Side-chain replacements in a minibinder against UPF0102 protein A2Y40_02925

The surface covered by the binder ran from a helical stretch of the target, rich in tyrosine and aliphatic side chains, across neighboring strands bearing glutamates, to a loop near the C-terminus. The target was UPF0102 protein A2Y40_02925 from unclassified Candidatus Margulisiibacteriota, possibly a single domain of it, and the binder was a three-helix protein of 68 residues. All structures and binding outcomes here were computed, and none was measured.

Target sequence: MTTISKNIGDSGELLASQYLTEKSYIIRETNYHSKYGEIDLIAQDADTLVFVEVKNYSKSNYISLYNAISKHKQQKIIRTAKKYLLDKQIADMPSRFDVVLFEEGHFIEHIEGAFFI

Starting binder: SGYTLEEAIELLVEFGIENLPLPMLKAFYRIFKRKAENAETEEDREIFERAVRELERALARHAREAGQ

Predicted complex (target, then binder):
């Protein structure tokens, strides 16, 4: 992982994965892709499936924070999550959408249930 | 994107706050309140304090509606 640049979303996703693992979440997927969009992390908090958007923003770029939570982005995440559930044949597991925020690599906030289907 | 800090906050206030779910409103309130308290310049502090005031109004409105 030493060659993965701080300028790629991978560094934020690694930080978020470490944070969630320390809180006893199980990491199921990283960088899950579908034709509808992408999900940075898919984790499990006890019996709840958690779809996670990660943002590692700079002090001078708060617009990237807005883009991480825009309605357009939420819709892409929701459609991708539904694809994941169908592909894995998961029908009866509660799910939640979370946002994890870092500023220049430092943890800022974990927003549980940031948006809904 | 090409937005300055002031433009990004103004856009969030005008078009974002009204449509955010409650957990996201609370998170932005905490974030911008901390930013205002820790601001390095008076200009930045005033920008973040404006955002905090708008978030307080949105949170109060949300609380009133949830009580119905």
């Amino acid at each position: 992982m030493t060659t993965i640049s701080k300028n790629i979303g991978d560094s934020g996703e690694l930080l978020a994965s470490q944070y969630l693992t320390e809180k006893s979440y199980i990491i199921r997927e990283t960088n899950y892709h579908s034709k509808y969009g992408e999900i940075d992390l898919i984790a499990q908090d006890a019996d709840t499936l958690v779809f996670v958007e990660v943002k590692n923003y700079s002090k001078s770029n708060y617009i990237s924070l807005y883009n991480a939570i825009s309605k357009h982005k939420q819709q892409k995440i929701i459609r991708t999550a539904k694809k994941y559930l169908l592909d894995k044949q998961i029908a009866d597991m509660p799910s939640r959408f979370d946002v994890v925020l870092f500023e220049e690599g430092h943890f800022i906030e974990h927003i549980e249930g940031a948006f809904f289907i | 994107s090409g937005y300055t800090l002031e433009e990004a906050i103004e856009l969030l206030v005008e078009f974002g706050i009204e449509n955010l779910p409650l957990p996201m409103l609370k998170a932005f309130y905490r974030i911008f309140k901390r930013k205002a308290e820790n601001a390095e310049t008076e200009e930045d502090r005033e920008i973040f304090e404006r955002a905090v005031r708008e978030l307080e109004r949105a949170l109060a409105r949300h609380a009133r509606e949830a009580g119905q």

Each trial altered the current lead, meaning the best design up to that point, and was judged against it.

Trial 1 changed leucine 20 to asparagine in the loop after the binder's first helix, where the leucine lay against the target's Ile69. Introduced into this binder, the replacement was a predicted improvement for binding, and it was carried forward. Asn20 hydrogen-bonded to the target's Gln74, probably suiting this polar border better than leucine. The binder's Ile9, Leu12 and Phe15 also picked up contacts with the target's helical stretch, while its Ala27 lost touch with the target's Glu109.

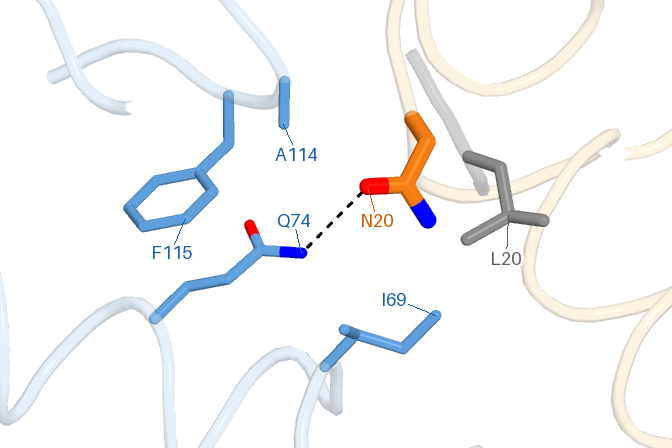
Leucine 20 to asparagine, with the old side chain gray, the new one orange, and target residues Ile69, Gln74, Ala114 and Phe115 blue. In every panel, a dashed line is a polar contact in that particular model; only those that persist from model to model count as bonds in the text.

Trial 2 changed alanine 27 to isoleucine in the binder's second helix, where the alanine touched the target's Ile111. The variant was predicted to bind far more loosely and was dropped. No reliable bound arrangement emerged, suggesting that the helix sat too close to the target's strand to admit a branched side chain.

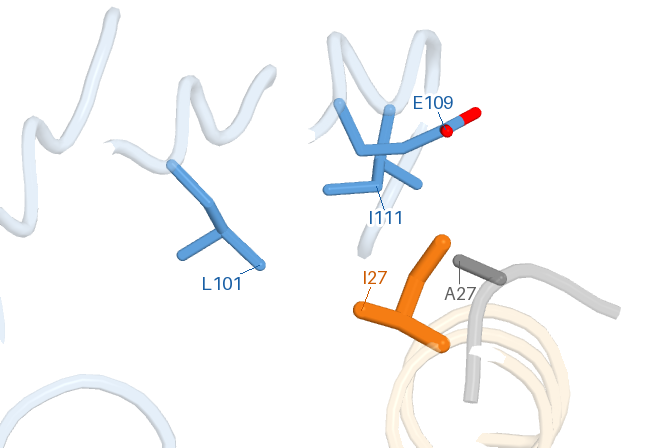
Alanine 27 to isoleucine, with the target's Leu101, Glu109 and Ile111.

Trial 3 changed phenylalanine 28 to lysine, also in the second helix. The ring had rested on the target's Ile69. Modeling suggested that the binder lost much of its affinity, and the current lead stood. The complex could not be modeled with confidence, plausibly because a charge had replaced a ring in a hydrophobic part of the interface.

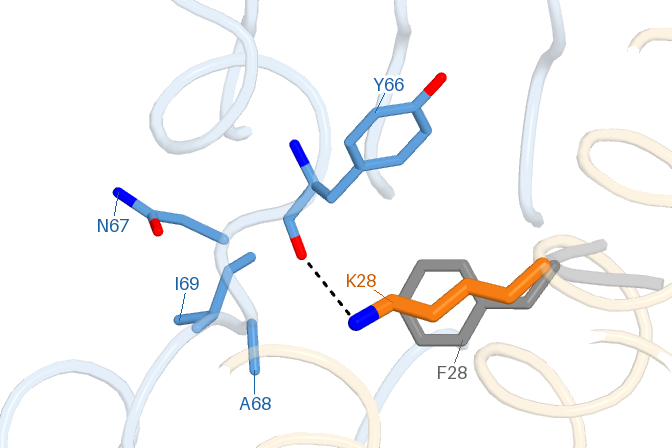
Phenylalanine 28 to lysine, with the target's Tyr66, Asn67, Ala68 and Ile69.

Trial 4 changed lysine 35 to isoleucine, farther along that helix. The lysine lay against the target's Tyr62, hydrogen-bonded to it, and formed a salt bridge with the target's Glu103. The replacement was a large setback for predicted binding and was discarded. No convincing complex was found. Isoleucine could supply neither polar interaction, which probably explained the loss.

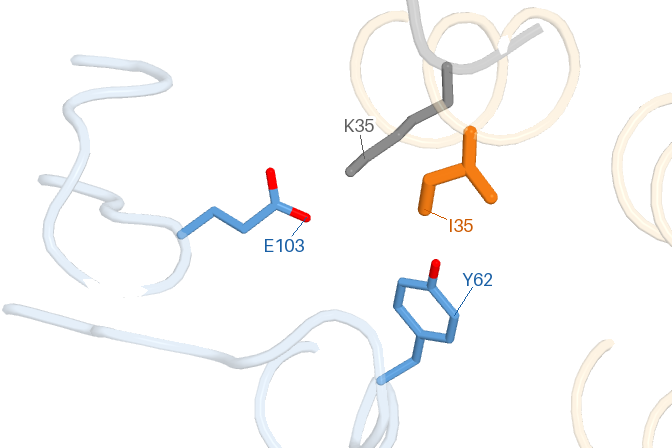
Lysine 35 to isoleucine, with the target's Tyr62 and Glu103.

Trial 5 changed alanine 8 to leucine in the binder's first helix, where the alanine met the target's Tyr62. This variant was expected to bind more loosely than the current lead and was not kept. Leu8 only grazed the target's Ile63, and the binder's Phe15 lost contact with the target's Lys71. The extra bulk may have nudged the helix out of place.

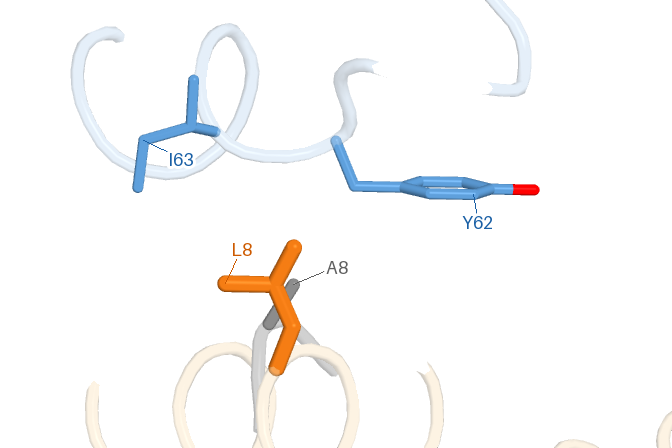
Alanine 8 to leucine, with the target's Tyr62 and Ile63.

Trial 6 changed phenylalanine 15 to aspartate in the first helix. The ring had spanned the target's Tyr66, Ile69, Ser70 and Lys71. Modeling suggested that the binder retained about the same affinity, and the current lead was unchanged. Asp15 touched only Tyr66, so the ring's broad coverage apparently brought little net benefit.

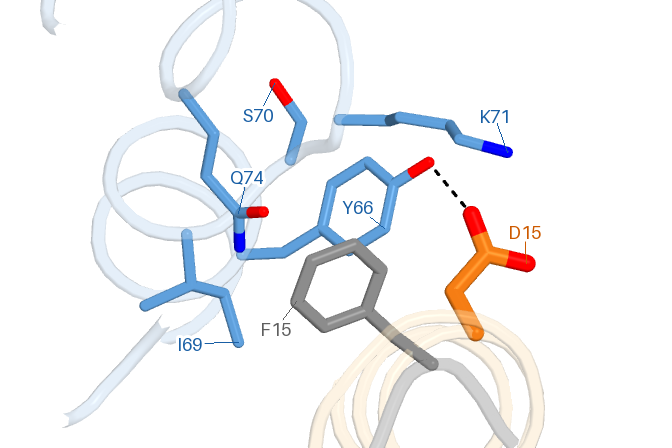
Phenylalanine 15 to aspartate, with the target's Tyr66, Ile69, Ser70, Lys71 and Gln74.

Trial 7 changed isoleucine 31 to phenylalanine in the second helix, where the isoleucine sat against the target's strand residues Ile108 and Glu109. The replacement was a severe setback for predicted binding and was rejected. The binder could not be placed with confidence. Both side chains were hydrophobic, so the ring's size or shape was the likely difficulty.

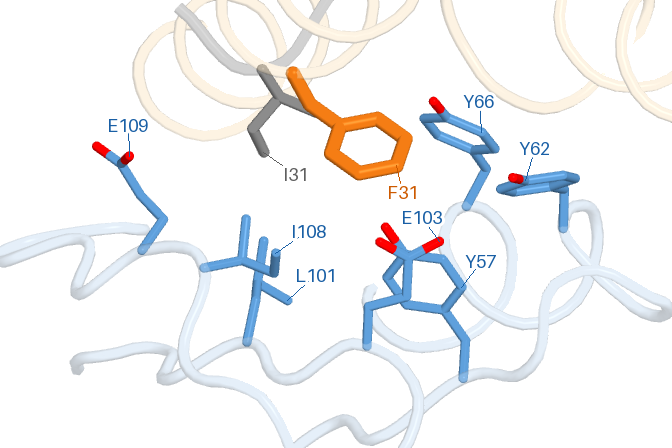
Isoleucine 31 to phenylalanine, with target residues including Tyr62, Leu101, Ile108 and Glu109.

Trial 8 changed proline 21 to glycine in the loop before the second helix. The proline had touched the target's Ala114, Phe115 and Phe116. The variant was predicted to bind more tightly and became the current lead. Gly21 made no lasting contact with the target, so contacts did not explain the gain. A more flexible loop may have let the flanking helices settle better.

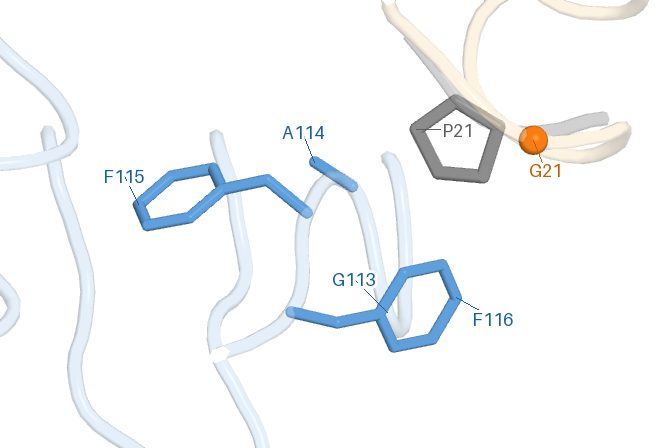
Proline 21 to glycine, with the target's Gly113, Ala114, Phe115 and Phe116.

Trial 9 changed lysine 35 to asparagine. In the current lead, this second-helix lysine formed a salt bridge with the target's Glu103. Modeling suggested that the binder lost affinity, and the lysine stayed. Asn35 hydrogen-bonded to the target's Tyr62, but the salt bridge was gone. The binder's Asn19 also lost contact with the target's Lys71, and its Arg34 lost a hydrogen bond to the backbone of the target's Ile108. Taken with the isoleucine result, this suggested that polarity recovered part of lysine's contribution, while the rest needed its reach and charge.

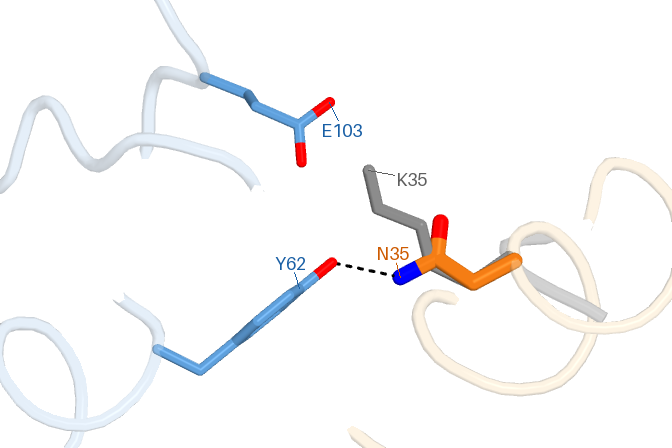
Lysine 35 to asparagine, with the target's Tyr62 and Glu103.

Trial 10 changed phenylalanine 48 to lysine in the binder's third helix, where the ring leaned on the target's Tyr62. The replacement was a major setback for predicted binding and was set aside. Lys48 had no persistent target contact. The binder's Ile9 and Leu12 came away from Tyr62, and its Ala8 from the target's Ile63, although its Leu12 and Met24 newly reached the target's Ile69 and Ile111, respectively. The ring probably helped hold together a hydrophobic cluster around the tyrosine.

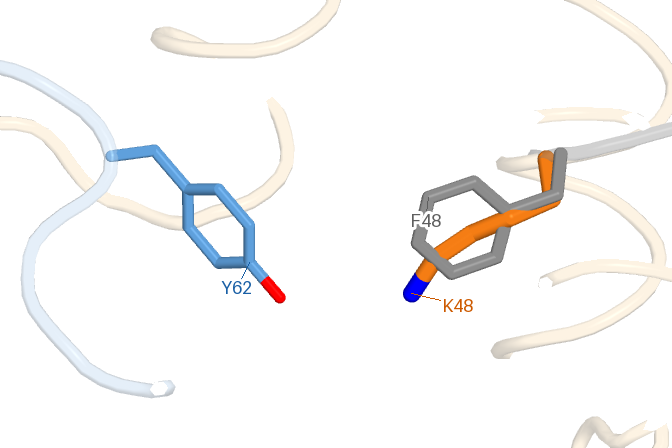
Phenylalanine 48 to lysine, with the target's Tyr62.

Trial 11 changed phenylalanine 15 to isoleucine. The first-helix ring now covered the target's Tyr66, Ile69 and Ser70. Tighter binding was predicted, and the variant became the current lead. Ile15 kept Tyr66 and Ile69 but left Ser70, and the binder's Arg34 lost its hydrogen bond to the target's Ile108 backbone. Contacts alone did not account for the gain. A compact hydrophobe may have fitted better than the ring while preserving the Ile69 contact that aspartate had lacked.

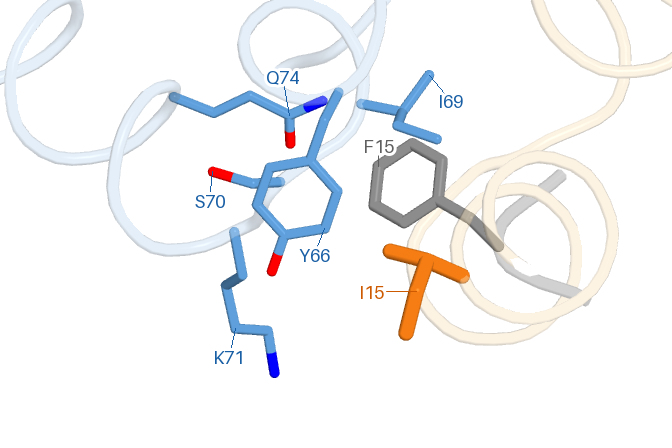
Phenylalanine 15 to isoleucine, with the target's Tyr66, Ile69, Ser70, Lys71 and Gln74.

Trial 12 changed glycine 16 to leucine and asparagine 19 to glutamine, both late in the first helix. The glycine had scarcely reached the target's Ile69, and the asparagine touched the target's Lys71. Modeling suggested that the binder gained affinity, and both replacements were carried forward. Leu16 nestled against Ile69, while Gln19 kept the Lys71 contact and added a hydrogen bond to its backbone. The binder's Leu11, Met24 and Phe28 gained contacts with the target's Ile63, Ile111 and Leu65, respectively. Better hydrophobic filling and a longer polar reach were both plausible causes, but neither replacement was tried alone.

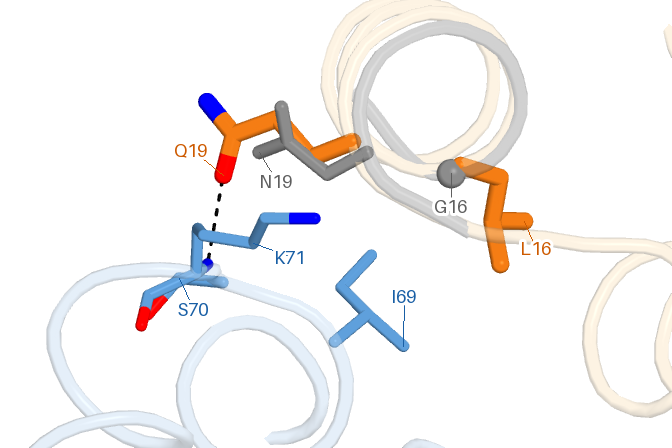
Glycine 16 to leucine and asparagine 19 to glutamine, with the target's Ile69, Ser70 and Lys71.

Trial 13 changed methionine 24 to glutamine early in the second helix, where the methionine lay among the target's Ile69, Ile111 and Ala114. The replacement was a large setback for predicted binding and was not adopted. Gln24 still touched Ile69 and hydrogen-bonded to the backbone of the target's Ala68, but left Ile111 and Ala114. The new bond apparently could not pay for placing an amide in a nonpolar pocket.

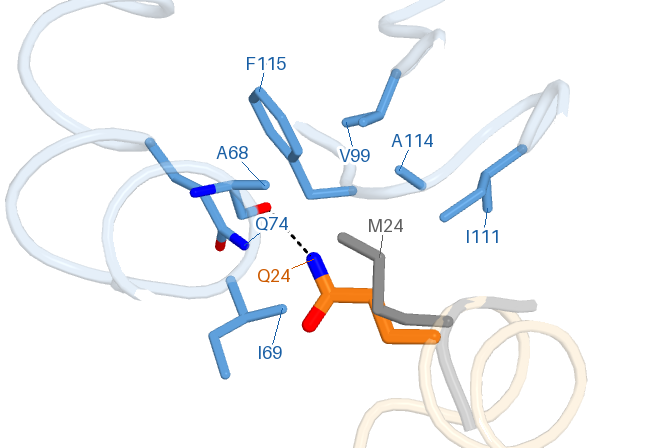
Methionine 24 to glutamine, with target residues including Ala68, Ile69, Ile111 and Ala114.

Trial 14 combined isoleucine 15 to phenylalanine with methionine 24 to glutamine. The isoleucine had touched the target's Tyr66 and Ile69, and the methionine its Ile69, Ile111 and Ala114. The variant was predicted to bind far more loosely, and neither replacement was kept. Phe15 added the target's Ser70, while Gln24 touched only Ala114, hydrogen-bonding to its backbone. The binder's Ala27 regained the target's Glu109, but its Leu12 left Ile69 and its Asn20 lost hydrogen bonds to the target's Ile69 backbone and Gln74. Glutamine alone had already caused a large loss, so it probably accounted for much of this one.

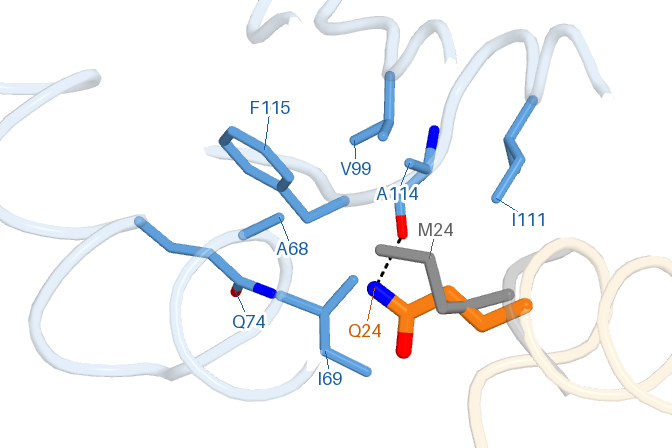
Methionine 24 to glutamine as modeled in trial 14, with target residues including Ile69, Gln74, Ile111 and Ala114.

Trial 15 changed isoleucine 9 to valine in the first helix, where the isoleucine touched the target's Tyr62. Modeling suggested that the binder roughly retained its affinity, and the current lead stood. Valine no longer held the tyrosine, implying that this contact was dispensable, perhaps because other binder residues surrounded the ring.

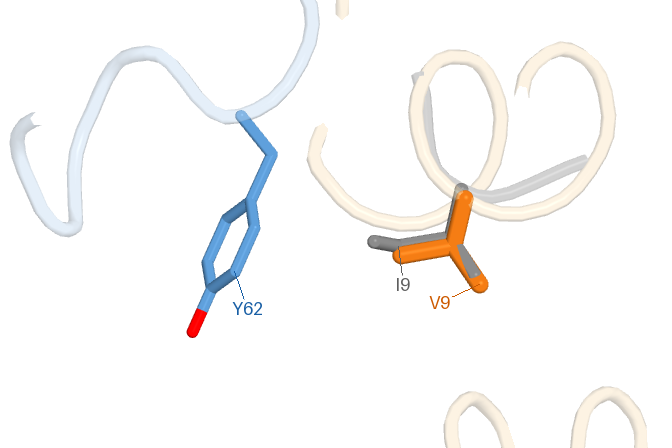
Isoleucine 9 to valine, with the target's Tyr62.

Trial 16 changed asparagine 20 to glutamate. This loop asparagine lay against the target's Ile69 and hydrogen-bonded to both its backbone and the target's Gln74. The replacement was a large setback for predicted binding and was dropped. Glu20 found no stable partner, and the binder's Leu12 lost Ile69. A charged glutamate, like the original leucine, could not donate side-chain hydrogen bonds, which probably explained the preference for asparagine.

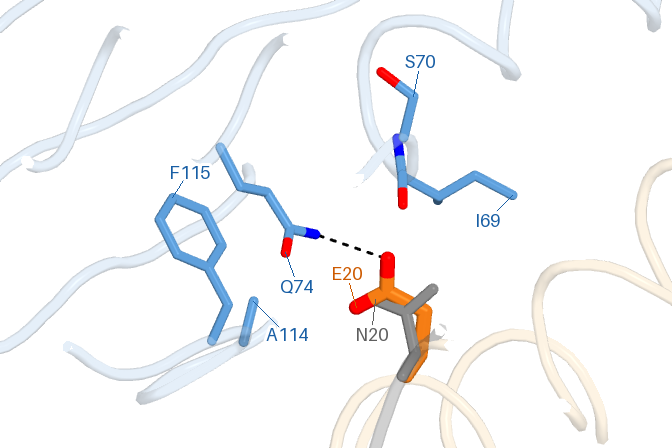
Asparagine 20 to glutamate, with the target's Ile69, Ser70, Gln74, Ala114 and Phe115.

The best design was the one from trial 12, carrying Ile15, Leu16, Gln19, Asn20 and Gly21. It was predicted to bind far better than the starting binder, with a confidently modeled interface.

Final binder: SGYTLEEAIELLVEILIEQNGLPMLKAFYRIFKRKAENAETEEDREIFERAVRELERALARHAREAGQ

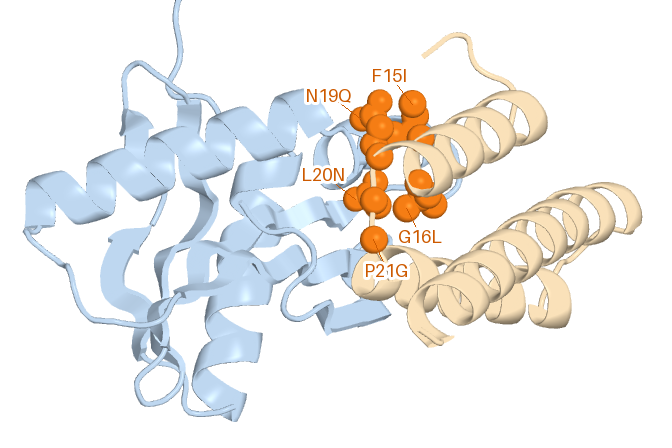
The whole final complex, with the target pale blue, the binder pale orange, and side chains that differ from the start as orange spheres.

The predictions favored hydrophobic cover for two parts of this target. Its Ile69 and nearby nonpolar residues were enclosed by the binder's Leu12, Ile15, Leu16, Met24 and Phe28, and its Tyr62 by a cluster that included the binder's Phe48. At the polar margins, they favored a long, positive side chain at binder position 35 for the target's Glu103, and a short neutral amide at position 20 for the target's Gln74 and Ile69 backbone. Glutamine at binder position 19 was favored jointly with Leu16, while the binder's Arg30 and Arg34 paired with the target's Glu109 but were never varied. Glycine was preferred to proline at binder position 21, and positions 9 and 15 tolerated some variation.

The predictions disfavored extra bulk at binder positions 8, 27 and 31, a polar amide at 24, positive charge at 28 or 48, negative charge at 20, and removal of the charge at 35.